Fitting a minibinder to a HIT domain protein

How does one small protein complement a surface that is greasy in places, acidic at one end and basic at the other? That is the problem posed by this site on a HIT domain-containing protein from Alteromonadaceae, where a largely nonpolar strand lies beside a helix that runs from glutamates, through amides and aliphatic side chains, to an arginine and a lysine.

The target sequence is: MSSPDHGFVLHPCLEADSVFVCRLALCQVRLSLDANYPWLLLIPELSNLKELHHMSHKQQQLLTKESQILATAIENCFEPDKLNIASLGNVVPQLHVHHIARYTSDLAWPAPVWGHSPAGVYNEEVLEKRIEHINQHILETRKGL

The starting binder, 76 residues long, is: MFTEQVERTVRDADGEEMTIALHRRADGKLPTMSLVRESRAEAESVAAQVAGHPLIRATPYTDPDGRFRVRFELIA

All structures and binding outcomes here are computed, and none is measured. Each variant is made from the best design so far and compared with it.

What happens with Glu16Trp and Ile20His together, both in the binder's second strand? The variant is far inferior by the score, and no reliable complex is predicted. Glu16 originally forms a salt bridge with the target's Arg142, while Ile20 has no stable partner. Tryptophan cannot supply that negative charge, which may be the cost, but the pair does not separate the two edits.

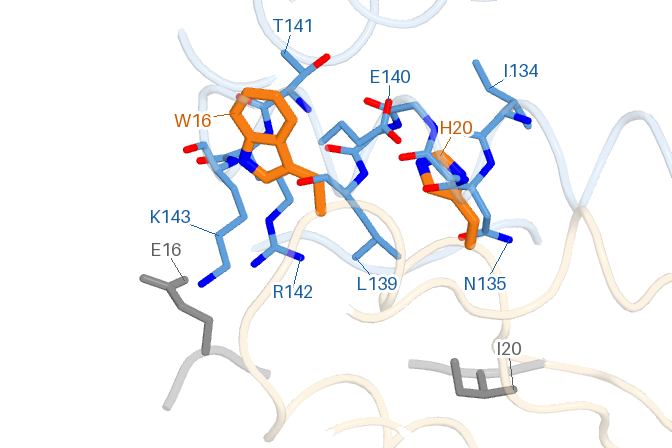
Glu16Trp and Ile20His, laid onto the earlier pose near target Asn135, Leu139 and Arg142, with old side chains gray, new ones orange and target residues blue. Throughout, dashed lines are the polar contacts of just the one model drawn; a bond that most other predictions lack is treated as absent in the text.

What about His23Phe, further along that strand? By the score it is far inferior. The histidine rests against the target's Val19 and Phe20 and hydrogen-bonds to the backbone of Phe20; with phenylalanine, the binder's placement becomes uncertain. The new ring is larger and has no polar atoms, so either fit or hydrogen bonding could suffer.

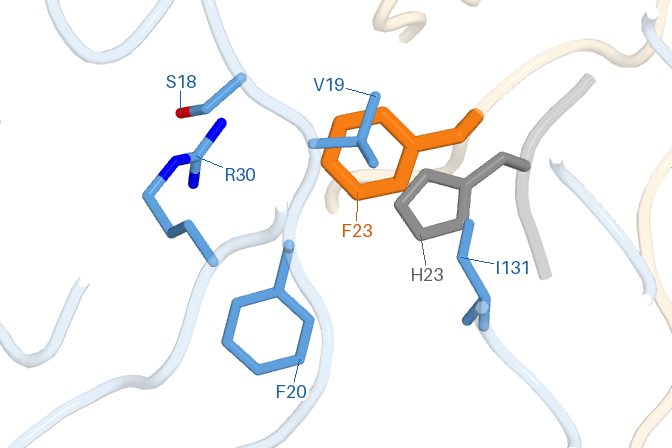
His23Phe, laid onto the earlier pose beside target Val19, Phe20 and Ile131.

How do Glu17Asp, in the second strand, and Pro31Asn, in a loop, fare together? They give a far inferior variant, with no dependable pose. Before the edits, the backbone of Glu17 hydrogen-bonds to the target's Arg142, and Pro31 only grazes the target's Glu128. Aspartate is less comfortable in strands and asparagine is more flexible than proline, so either might unsettle the binder's shape.

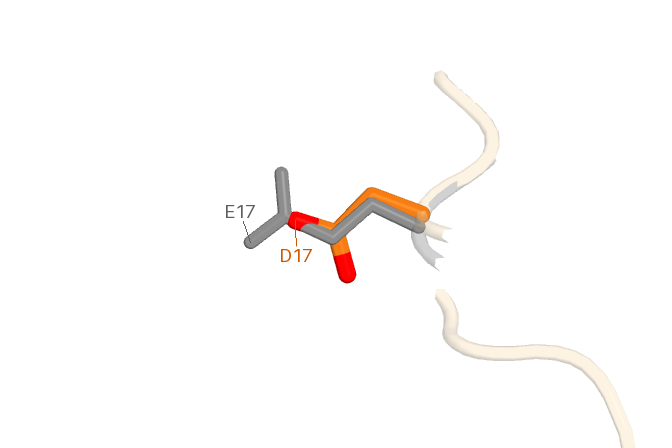
Glu17Asp, from the variant laid onto the earlier pose, with no target residue close enough to draw.

And if Ile20His is paired with the loop edit Leu55Glu? This variant is far superior by the score and becomes the best design so far. Where isoleucine had no stable contact, His20 lies against the target's Asn135 and hydrogen-bonds to it, a natural match between a polar ring and an amide. Position 55 has no steady target contact in either form. Elsewhere, the binder's Asp12 gains a salt bridge to Arg142 and its Met18 settles on Cys22 and Leu24, while its Glu7 leaves Phe20. The histidine is the more visible explanation, but neither edit is tested alone. Its presence here does cast suspicion on Trp16 in the earlier pairing.

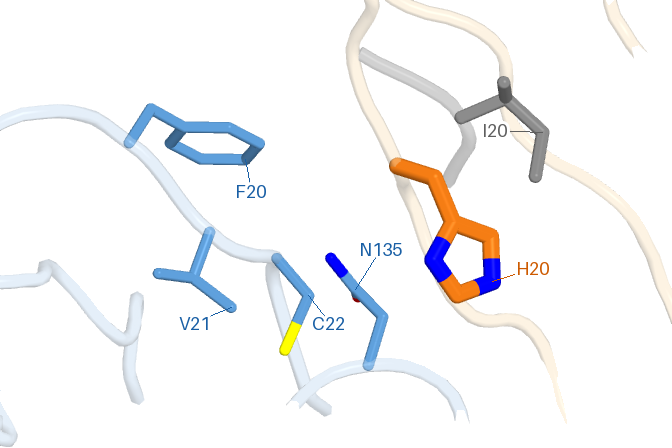
Ile20His beside target Phe20, Val21, Cys22 and Asn135.

What does His20Tyr do at the same position? It proves far inferior. The histidine's packing and hydrogen bond with Asn135 give way to a complex that cannot be modelled with confidence. Tyrosine can also hydrogen-bond, but its hydroxyl lies much farther out, which suggests that size and reach matter here.

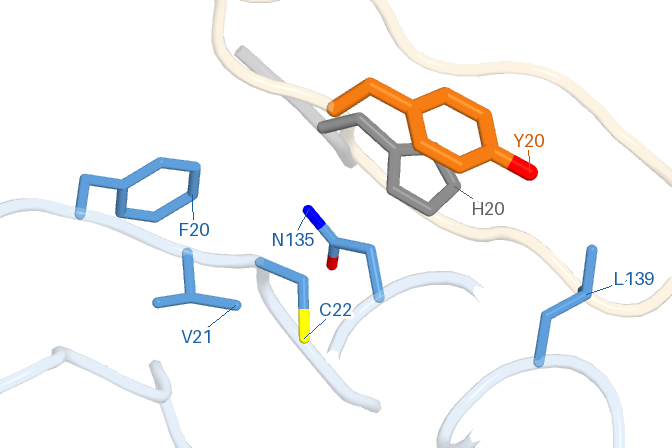
His20Tyr near target Phe20, Cys22, Asn135 and Leu139.

Where does Glu38Ala, in the loop after the third strand, leave the design? It is superior by the score, and the edit is carried forward. In the preceding design Glu38 lies against the target's Lys143 and forms a salt bridge with it, whereas alanine only brushes that lysine. The contacts do not explain the gain, though an exposed salt bridge often contributes little because water competes for both charges.

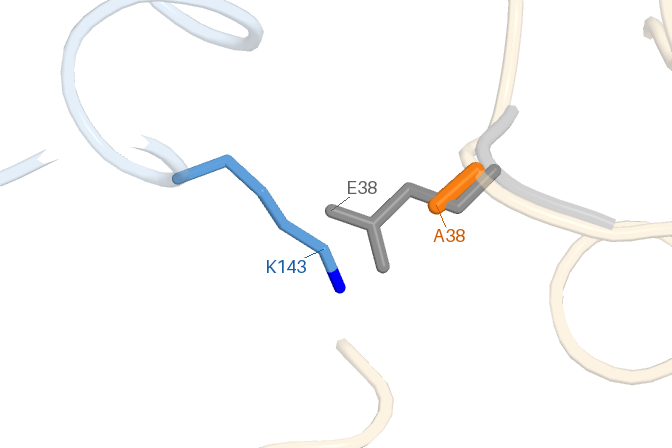
Glu38Ala beside target Lys143.

How does Ala26Leu, in the loop after the second strand, compare? The score finds it far inferior. Ala26 hydrogen-bonds through its backbone to the target's Glu124, and the leucine variant has no trustworthy pose. Leucine has the same backbone groups, so its greasy bulk may instead keep this loop from approaching the carboxylate.

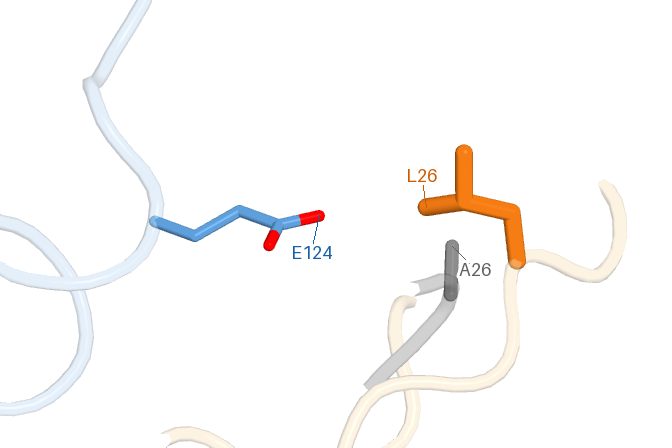
Ala26Leu beside target Glu124.

What comes of combining Glu16Tyr with His23Phe? The result is far inferior, with the binder's position left unresolved. The edits remove the charge that pairs with Arg142 and the histidine that hydrogen-bonds to the backbone of the target's Phe20. His23Phe has already done comparable damage alone, so this says little about Tyr16.

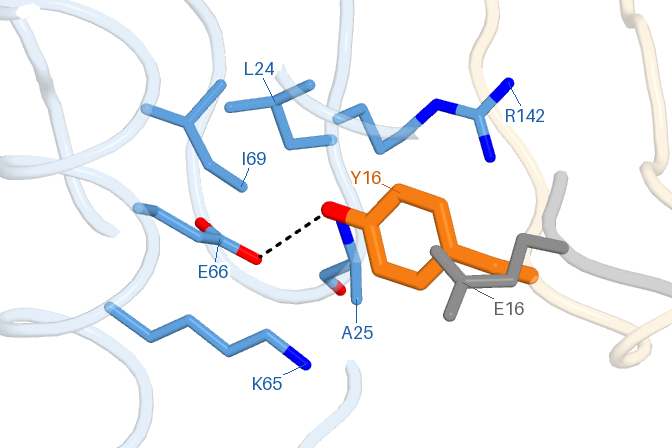
Glu16Tyr with target Leu24, Lys65, Glu66, Ile69 and Arg142.

And His23Tyr on its own? It too is far inferior by the score, although a pose is retained. Like the histidine, tyrosine touches the target's Phe20 and hydrogen-bonds to its backbone, and it also reaches Val19 and Ile131. But the binder's Arg25 stops resting on Glu125, and its Asp27 loses a backbone hydrogen bond to Glu124. A hydrogen bond at position 23 is evidently not enough; the longer side chain may displace the neighbouring loop.

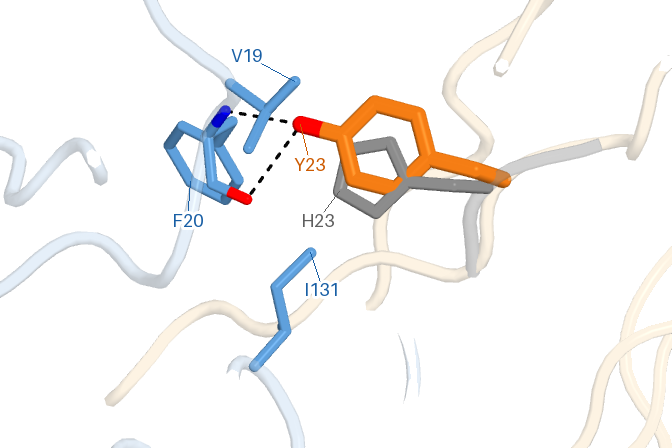
His23Tyr beside target Val19, Phe20 and Ile131.

What is the effect of Glu7Gln, in the first strand? This variant is far inferior. The salt bridge from Glu7 to the target's Arg23 becomes a neutral hydrogen bond, and the glutamine also touches Phe20. The binder gains contacts from Glu16 to Arg142, Thr19 to Phe20 and the Ser34 backbone to Glu132, but loses those from Met1 to Leu127, Phe2 to Ile131 and the Asp27 backbone to Glu124. Since the two side chains are so similar in shape, the charge is probably what matters.

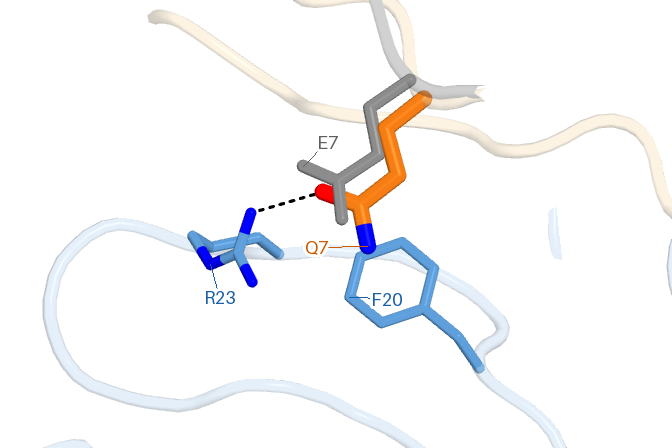
Glu7Gln beside target Phe20 and Arg23.

How about Phe2Arg, near the binder's amino terminus? By the score, the arginine version is far inferior. Phe2 covers the target's Val19, Leu127 and Ile131 and touches Glu124, while arginine finds no lasting contact despite the glutamates nearby. The binder also loses His20's packing on Asn135 and Asp27's backbone bond to Glu124. A charged group likely prefers water to this hydrophobic patch.

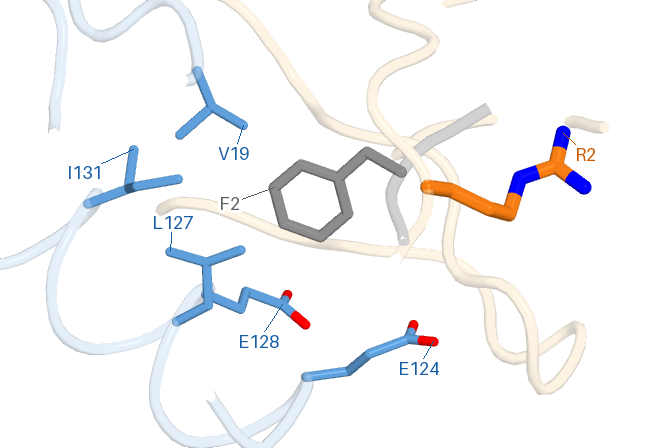
Phe2Arg near target Val19, Glu124, Leu127, Glu128 and Ile131.

What does His23Phe do alone, now that the binder carries His20, Ala38 and Glu55? It is again far inferior. The histidine's packing and hydrogen bond at the target's Phe20 are replaced by no credible pose, so the intervening edits have not made this position tolerant of phenylalanine.

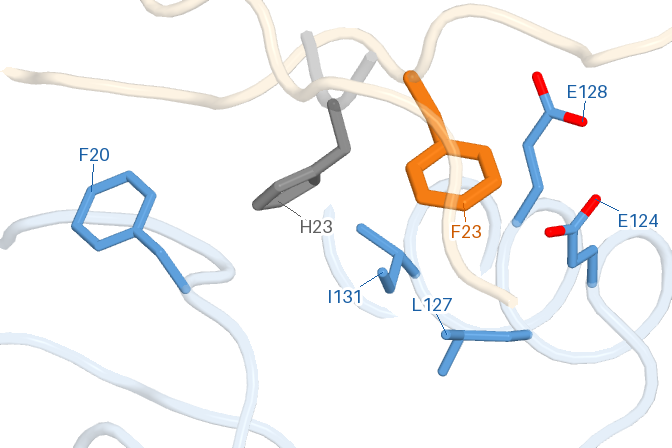
His23Phe near target Phe20, Leu127 and Ile131.

And His23Pro? Far inferior, by the score, and without a settled complex. Proline cannot reproduce the histidine's side-chain hydrogen bond to the target's Phe20, and it lacks the backbone NH that helps strands pair. Taken with phenylalanine and tyrosine, it suggests that histidine's particular combination of shape and polarity suits this spot.

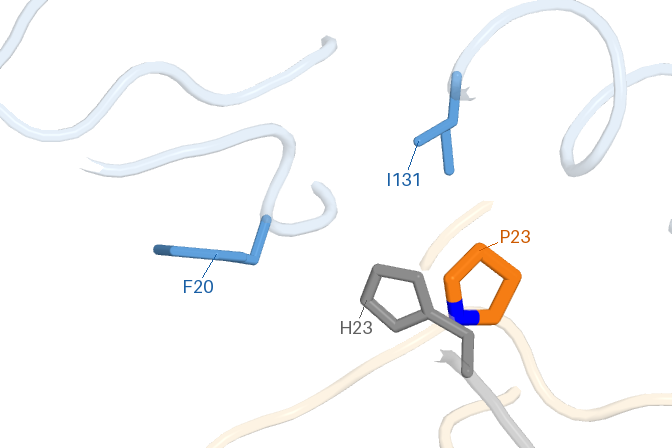
His23Pro, laid onto the earlier pose beside target Phe20 and Ile131.

How does Arg8Leu, in the first strand, turn out? It is superior by the score and becomes the best design so far. Neither side chain keeps a contact with the target. The binder's Thr19 gains packing on Phe20, while His20 loses its packing on Asn135 but keeps the hydrogen bond. These shifts offer no clear explanation, and the effect may arise within the binder itself.

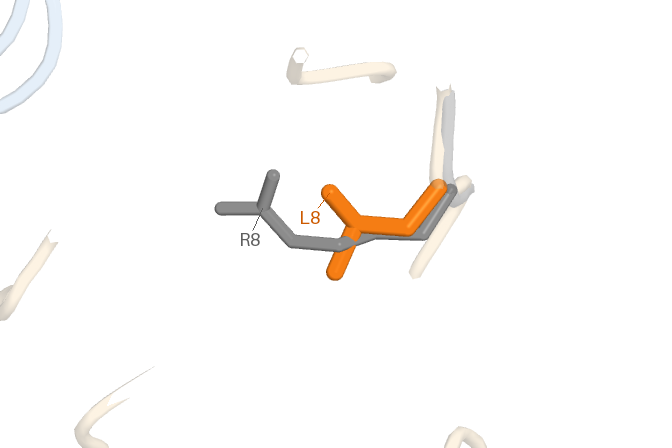
Arg8Leu, with no target residue close enough to draw.

What follows from Ala21Gln, in the second strand? The variant comes out far inferior. Alanine's methyl group sits against the target's Phe20, and with glutamine no convincing arrangement is found. There is probably too little room against that ring for a longer, polar side chain.

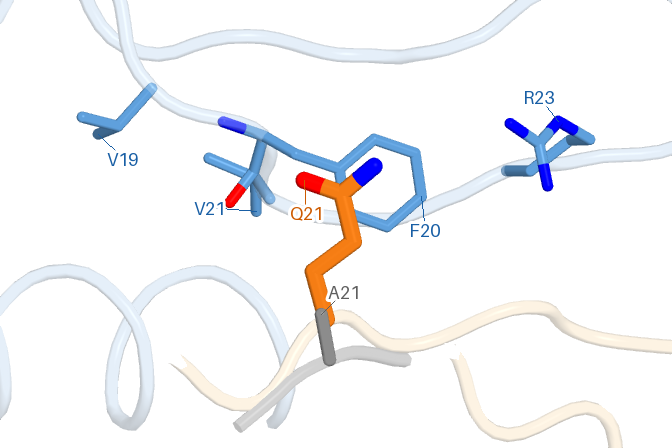
Ala21Gln near target Val19, Phe20, Val21 and Arg23.

What does the loop edit Lys29Arg change? It is about level by the score, and Lys29 stays. Both side chains are positive and only skim the target's Glu125, consistent with a peripheral position that accepts either.

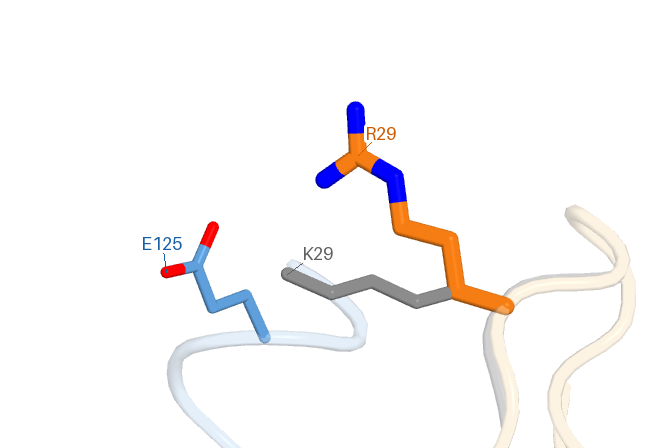
Lys29Arg beside target Glu125.

The best design overall carries Arg8Leu, Ile20His, Glu38Ala and Leu55Glu. It is far superior to the start by the score, and its interface is predicted with confidence.

Its sequence is: MFTEQVELTVRDADGEEMTHALHRRADGKLPTMSLVRASRAEAESVAAQVAGHPEIRATPYTDPDGRFRVRFELIA

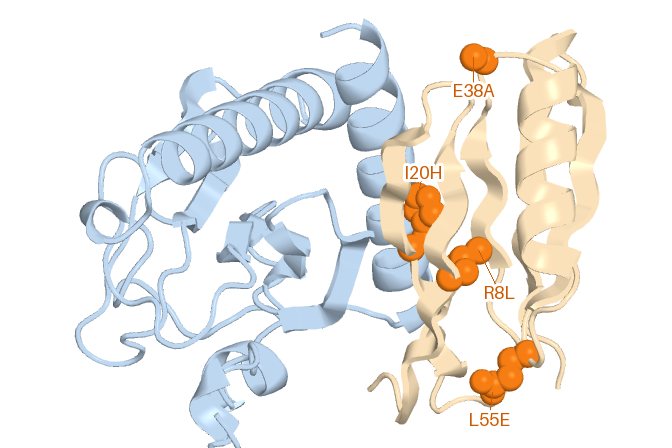
The final complex, with the target pale blue, the binder pale orange and side chains that differ from the start as orange spheres.

So what does this target want? The predictions favor hydrophobic cover from the binder's Phe2 over Val19, Leu127 and Ile131, and a close fit around the target's Phe20, with a small residue at binder position 21 and histidine at 23. They favor a compact polar side chain at 20 facing Asn135, an acid at 7 for Arg23, and alanine at 26, where the backbone meets Glu124.

The final model also puts the binder's Met18 against Cys22, Leu24, Ile138 and Leu139, pairs Arg25 with Glu128, and sets Asp12, Asp14 and Glu16 against the basic Arg142 and Lys143, though none of these binder positions is edited alone.

The predictions argue against extra bulk at binder positions 20, 21, 23 and 26, proline at 23, arginine at 2 and a neutral amide at 7. Nor do they reward every added contact: alanine is preferred to a salt-bridging glutamate at 38, and histidine to the farther-reaching tyrosine at 23.